The target is a DUF6924 domain-containing protein from Micromonospora zhanjiangensis.

Target sequence: MTSQPVTYGAPILRTDFSADSAWAALCAAVAGAADDGEGPDCVSDPEYDGLTVEELVAVGRDDRDCAYAFVADRRTMTDPELSVLVVDLDREPGRTFRAVPSLLIAIDGNLSSSGVDFHRYAESIDADGVLRVLR

Starting binder: MTVAEKLMLVFAKQLIKFFEKLIERAEGEVKEELETALEEFREIIRRFERGELTLEEAQDYVGKYMRKAKELNKRMQ

The two are predicted to dock like this:
Amino acid sequence: MTSQPVTYGAPILRTDFSADSAWAALCAAVAGAADDGEGPDCVSDPEYDGLTVEELVAVGRDDRDCAYAFVADRRTMTDPELSVLVVDLDREPGRTFRAVPSLLIAIDGNLSSSGVDFHRYAESIDADGVLRVLR
Amino acid sequence: MTVAEKLMLVFAKQLIKFFEKLIERAEGEVKEELETALEEFREIIRRFERGELTLEEAQDYVGKYMRKAKELNKRMQ
Repeated sequence: MTSQPVTYGAPILRTDFSADSAWAALCAAVAGAADDGEGPDCVSDPEYDGLTVEELVAVGRDDRDCAYAFVADRRTMTDPELSVLVVDLDREPGRTFRAVPSLLIAIDGNLSSSGVDFHRYAESIDADGVLRVLR
Repeated sequence: MTVAEKLMLVFAKQLIKFFEKLIERAEGEVKEELETALEEFREIIRRFERGELTLEEAQDYVGKYMRKAKELNKRMQ
């Protein structure tokens, strides 16, 4: 493949601390899909336990072009698929959808480069609210 | 430091990594401008950590330097 543009890369914020093994599995799945260690970074600080989307928006909203973040919350930790919350911090701050870990690197690259608008992903989810396949 | 301030530092760290990736690919004048901007941004973050900037001021700088990084990235294309 030819070179890809350099992209910002968003954090994956851990907001539930009830299942260390699920968190480790998520981070391993994301790292295993990465080329050259690229992709979103796992961030685990116990002070973020219970951090809400509203609080994240208050700090990270639209000060930055193409702003978004990933959140590993209680549902992530209890979901056999480890689905991760994807949060808009720009056009529709607080809008979300969920995605399986294997898609996060592609979503990160496409959102950070403005190659796909956030709402396009949010409109493409499965009936249960989870994005599992990119067309 | 508050949770909000810690989160802002997470986003600042990601911006620093973005600058570092750009510098790895950059050449000539663009590389020098990126290196200068990154050094300026690192000092801003150090000032914030010393309590010399408010959260709002630090957030404004993150936005400013993100825009600068994206501008320089376009010049590399």

Every effect described here rests on a computer model's assessment of the interface, so structures and outcomes alike are predicted, not measured.

## Round 1: K6Y/M66Y

We begin with two binder residues: Lys6, in helix 1, forms salt bridges with the target's Asp45 and Glu47 and leans on Tyr48, while Met66, in helix 3, rests against target Tyr8. Changing both to tyrosine is predicted to be very harmful, and we keep the starting design. The model can no longer place the binder reliably. Lost charge pairing or added bulk could be responsible.

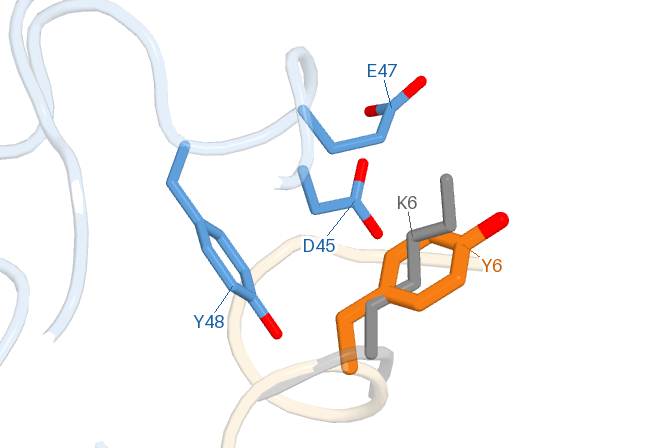
K6Y beside target Asp45, Glu47 and Tyr48, with the old side chain in gray, the new one in orange and target residues in blue. The close-ups each come from a single predicted structure, whose polar contacts are dashed; the text goes by what most predictions agree on, which may be fewer bonds.

## Round 2: L22N/R25H

Late in helix 1, binder Leu22 and Arg25 both touch target Val6, and the arginine hydrogen-bonds to the backbone of Gln4. Computed binding goes up, and this pair becomes the current lead. Both new residues still meet Val6, His25 reaches target Thr2, and binder Lys21 settles against target Gly37. Smaller polar side chains may suit this edge, though we cannot credit either substitution alone.

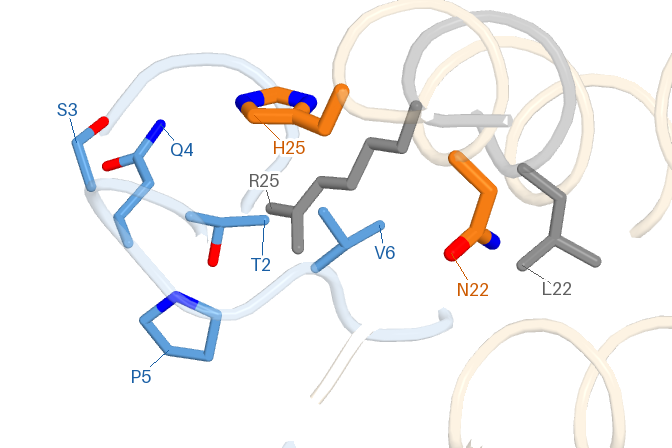
L22N/R25H alongside target residues Thr2 to Val6.

## Round 3: Q59N

Binder Gln59, in helix 3, hydrogen-bonds to the backbone of target Val59 and touches Arg61. Shortening it is a predicted loss, so the lead stands. Asparagine only grazes those residues, probably because its amide sits one carbon too far back.

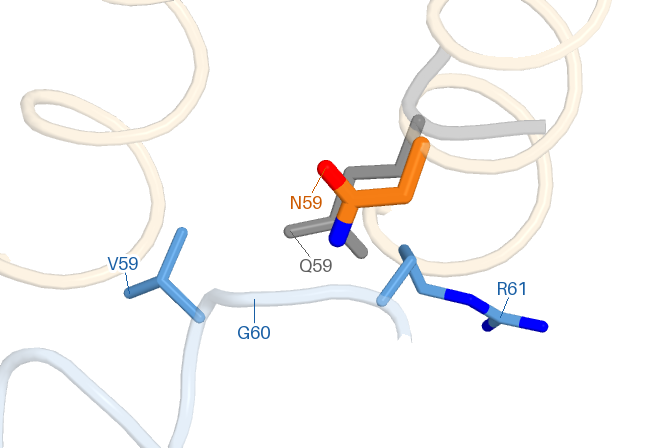
Q59N near target Val59, Gly60 and Arg61.

## Round 4: M1R

At the binder's N-terminus, Met1 just brushes target Glu47. Arginine is predicted to be tolerated, with no real change, and is not adopted. It finds no lasting partner, suggesting that this loose end contributes little.

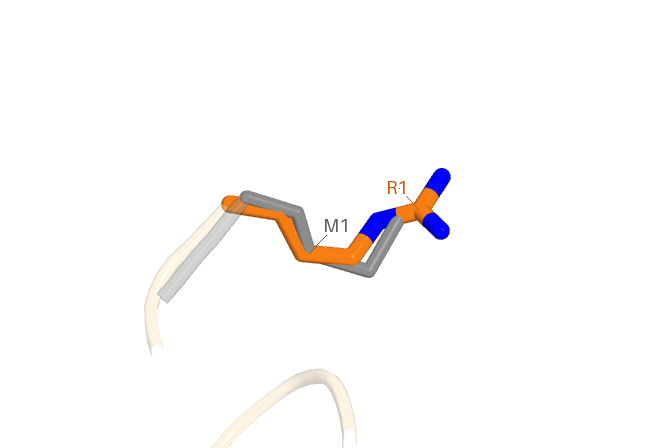
M1R, with no target residue near enough to draw.

## Round 5: F18L

The ring of binder Phe18, in helix 1, lies across target Val6, Thr7 and Tyr8. The calculation strongly disfavors leucine, and we keep phenylalanine. Leucine reaches only Tyr8, and binder Lys21 loses its hydrogen bond to the target's Thr7 backbone. This stretch seems to need a broad, flat partner.

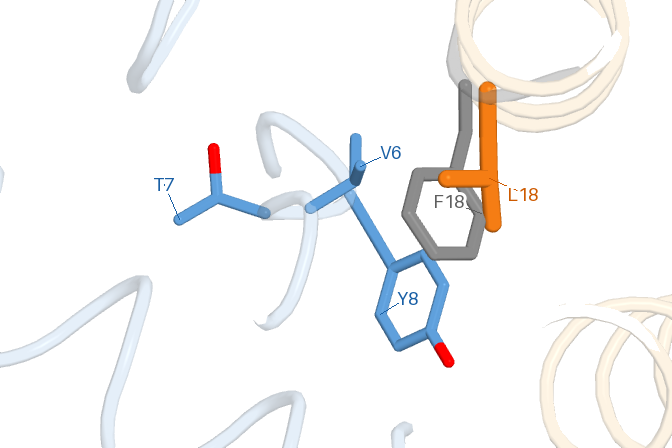
F18L with target Val6, Thr7 and Tyr8.

## Round 6: M66I

We return to binder Met66, which in the current lead touches target Tyr8 and Cys66. Computed binding drops sharply, and the substitution is discarded. Isoleucine keeps Tyr8 but misses Cys66, while binder Gln14 and Lys21 lose hydrogen bonds to the target backbone. A short, branched side chain may fit poorly where methionine can bend.

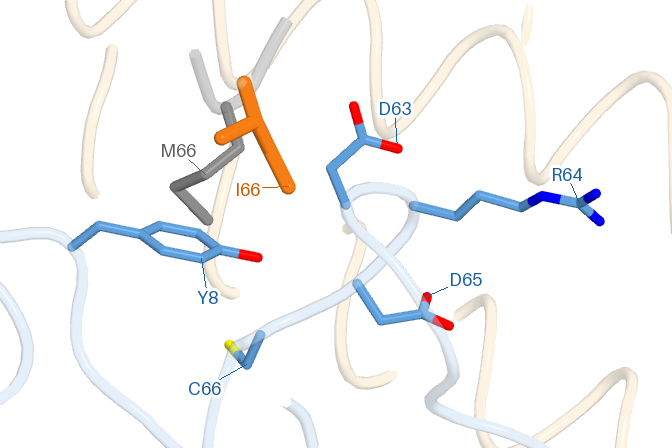
M66I among target Tyr8, Asp65 and Cys66.

## Round 7: M66K

Now lysine replaces the same methionine beside target Tyr8 and Cys66. This is predicted to be damaging, though less so than isoleucine, and Met66 stays. Lysine keeps Tyr8, pairs with target Asp62 and hydrogen-bonds to the backbone there and at Asp65, but binder Gln14 again loses its bond to target Gly9. The site appears to prefer a chain that is both flexible and nonpolar.

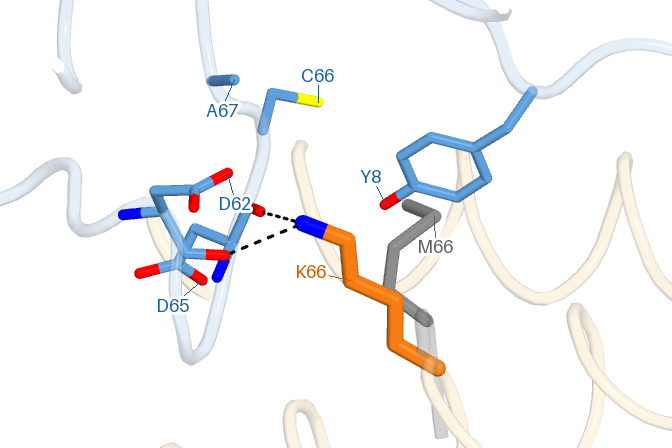
M66K with target Tyr8, Asp62, Asp65 and Cys66.

## Round 8: F11Y

Binder Phe11, midway along helix 1, nestles among target Pro11, Ala69 and Leu89. Adding a hydroxyl is disfavored by the calculation, leaving the lead unchanged. Tyrosine hydrogen-bonds to the target's Tyr68 backbone but gives up Ala69 and Leu89. The new bond apparently cannot repay the lost hydrophobic contact.

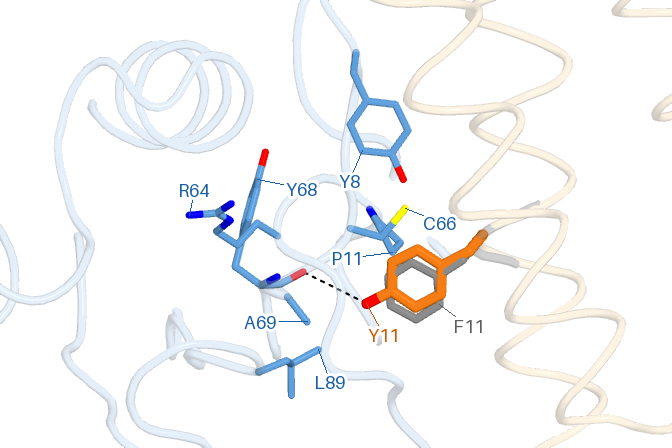
F11Y amid target Pro11, Tyr68, Ala69 and Leu89.

## Round 9: M8L

Binder Met8, in helix 1, has no consistent contact with the target. Leucine brings a predicted gain and joins the current lead. It rests on target Val59, while binder Leu7 and Phe11 pick up target Leu56 and Gly60, respectively. A compact hydrophobic side chain plausibly helps seat the two helices together.

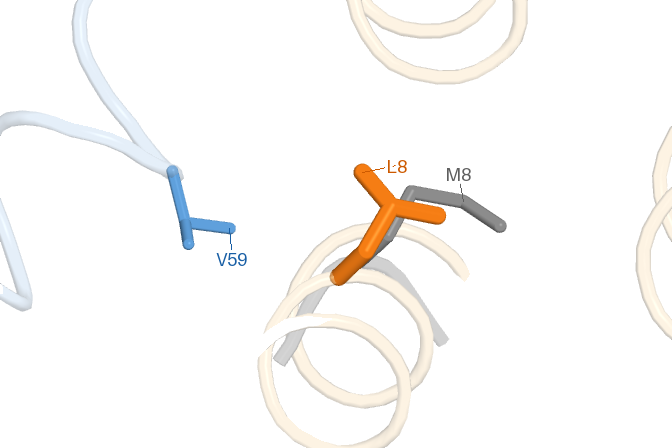
M8L next to target Val59.

## Round 10: L7Y

Next door, binder Leu7 sits among target Leu13, Tyr48, Leu51, Leu56 and Val59. Tyrosine is predicted to be highly damaging, so leucine remains. The binder shifts, and the ring meets Leu56, Val59 and Gly60 while leaving the others behind. It is probably too large for this hydrophobic pocket.

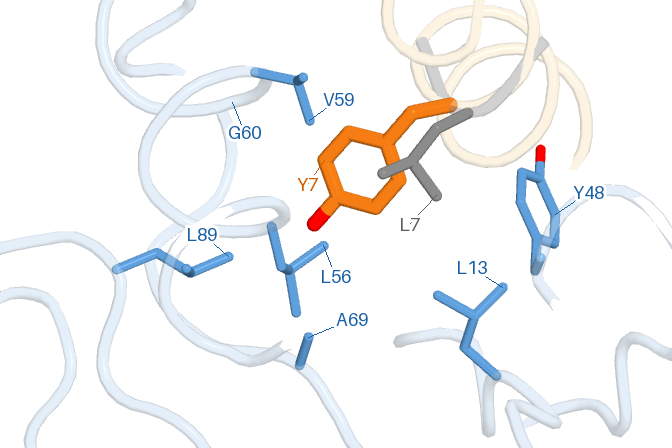
L7Y with target Leu13, Tyr48, Leu56, Val59 and Gly60.

## Round 11: A4G/K70I

Binder Ala4, in helix 1, skims target Val59; Lys70, in helix 3, pairs with target Asp65 and hydrogen-bonds to the Ser112 backbone. Computed binding goes down, and neither substitution is kept. Gly4 remains marginal, and Ile70 trades those polar links for contact with target Cys66. That trade, or glycine loosening the helix, could explain it.

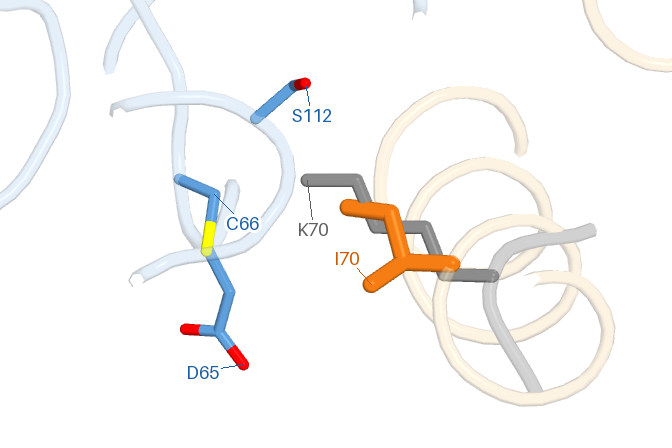
K70I near target Asp65, Cys66 and Ser112.

## Round 12: K6M/H25S

These substitutions fall near opposite ends of helix 1, where binder Lys6 pairs with target Asp45 and Glu47, and His25 covers target Val6. Together they give a large predicted loss and are dropped. Methionine still touches Glu47 and Tyr48 but cannot form salt bridges, and serine hardly reaches Val6. Either could matter, since Lys6 and His25 change together.

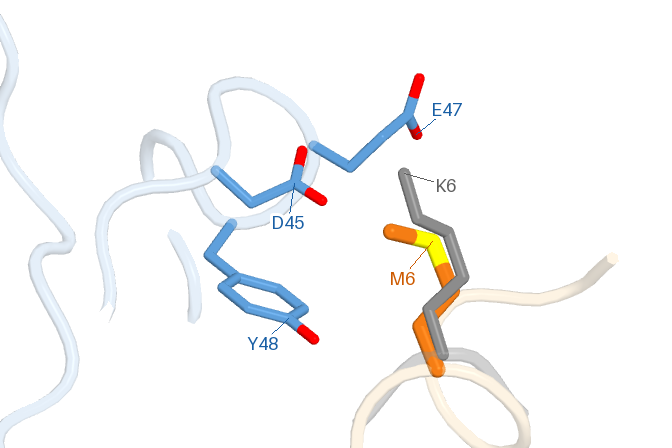
K6M with target Asp45, Glu47 and Tyr48.

## Round 13: L15Y

Binder Leu15, in helix 1, makes only glancing contact with target Tyr8. Tyrosine is strongly disfavored by the calculation, and the lead holds. The new ring does press against Tyr8, but binder Leu7, Leu8 and Phe11 lose target Leu56, Val59 and Gly60, respectively. Its bulk may nudge the helix out of place.

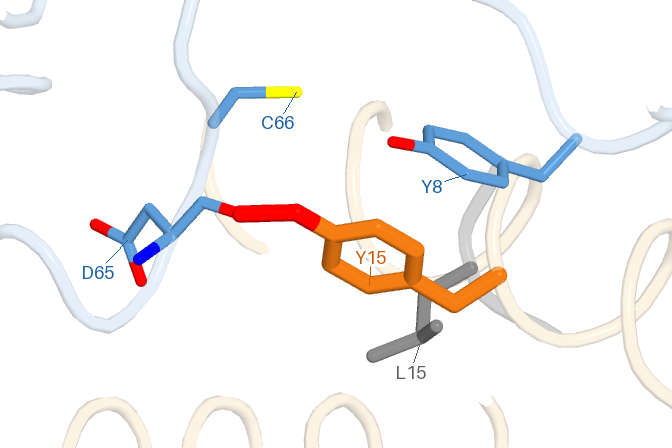
L15Y beside target Tyr8, Asp65 and Cys66.

## Round 14: L8I/V10L

In helix 1, binder Leu8 touches target Val59, and Val10 fits against target Pro11, Val43 and Tyr48. The pair is predicted to be harmful and is set aside. Ile8 keeps Val59, while Leu10 swaps Tyr48 for Leu13. Binder Leu7 loses Leu13, and Phe11 loses Pro11 and Ala69. Crowding by Leu10 is plausible, but Ile8 may contribute.

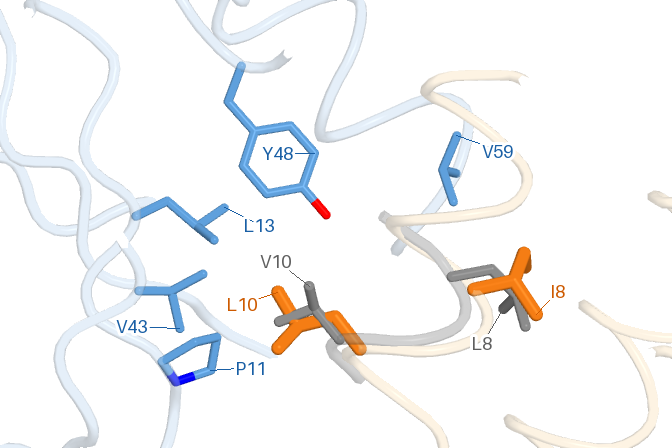
L8I/V10L with target Pro11, Leu13, Val43, Tyr48 and Val59.

## Round 15: K17R

Binder Lys17, in helix 1, forms a salt bridge with target Asp41. With arginine, computed binding falls steeply, so we retain lysine. The bridge survives, although binder Lys21 loses its bond to the target's Gly37 backbone and Met66 leaves target Asp65. These contacts do not explain so large an effect.

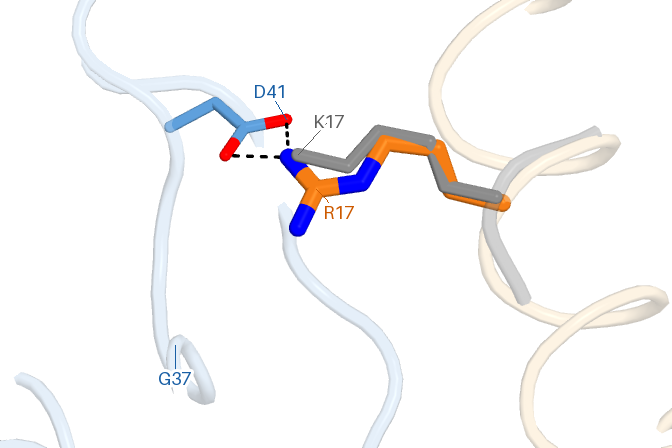
K17R near target Gly37 and Asp41.

## Round 16: Q14A

Binder Gln14, central in helix 1, lies against target Tyr8 and Pro11 and hydrogen-bonds to Asp41 and the Gly9 backbone. Alanine is predicted to be very harmful and is not carried forward. Only the Tyr8 contact remains, suggesting that glutamine's length and amide help anchor the helix.

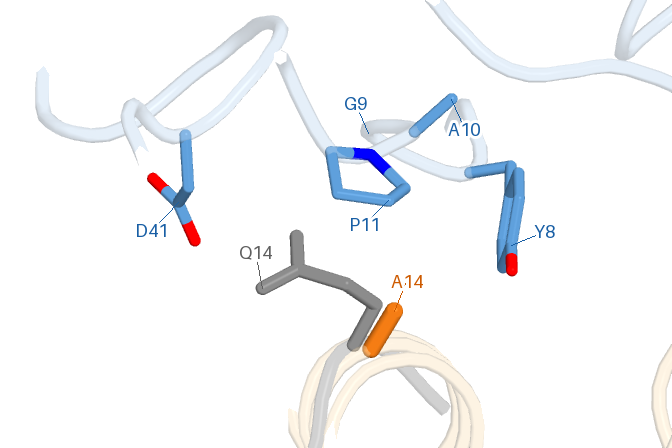
Q14A with target Tyr8, Gly9, Pro11 and Asp41.

## Round 17: D60Y

Binder Asp60, in helix 3, has no stable partner on the target. Tyrosine is predicted to be advantageous and enters the current lead. It only brushes target Arg64, so direct contact explains little. Removing a negative charge may help, since Asp60 sits near target Asp63 in the starting design.

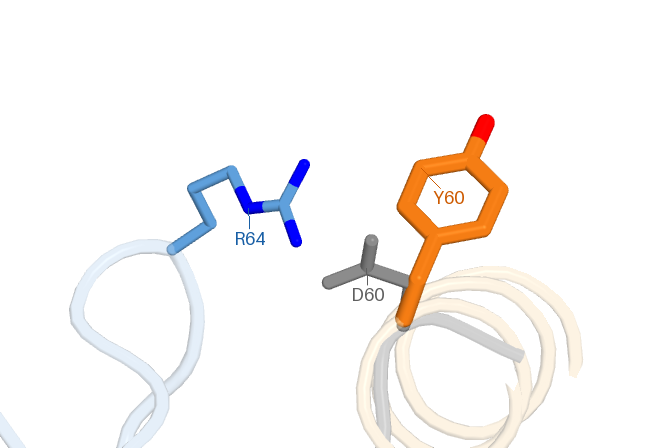
D60Y beside target Arg64.

## What this target wants

The best design carries M8L/L22N/R25H/D60Y. It has a confidently modelled interface and is predicted to bind far better than the starting design.

Final binder: MTVAEKLLLVFAKQLIKFFEKNIEHAEGEVKEELETALEEFREIIRRFERGELTLEEAQYYVGKYMRKAKELNKRMQ

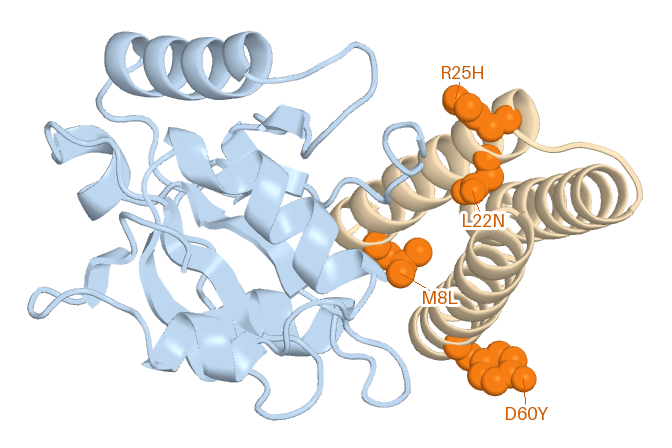
The final complex, with the target in pale blue, the binder in pale orange and the changed side chains as orange spheres.

The predictions favor a closely fitted hydrophobic face on binder helix 1: leucine at 7 and 8 against the target's Leu56–Val59 region, phenylalanine at 11 among Pro11, Ala69 and Leu89, and phenylalanine at 18 across Val6 to Tyr8. On helix 3, they favor flexible, nonpolar Met66 beside target Tyr8.

Around that core, they favor polar side chains with enough reach: binder Gln14 and Lys17 at target Asp41, and Gln59 at the target backbone. Tyr60 is preferred to aspartate. Binder Lys6 and Lys70, facing acidic residues, also look worth keeping, as do Val10, Asn22 and His25, though each was changed only alongside another residue.

The calculations argue against tyrosine at binder positions 7, 11 and 15, shorter side chains at 14, 18 and 59, isoleucine or lysine at 66, and arginine at 17. Against this target, a new hydrogen bond or salt bridge is not enough for a predicted gain when it disturbs the fit already there.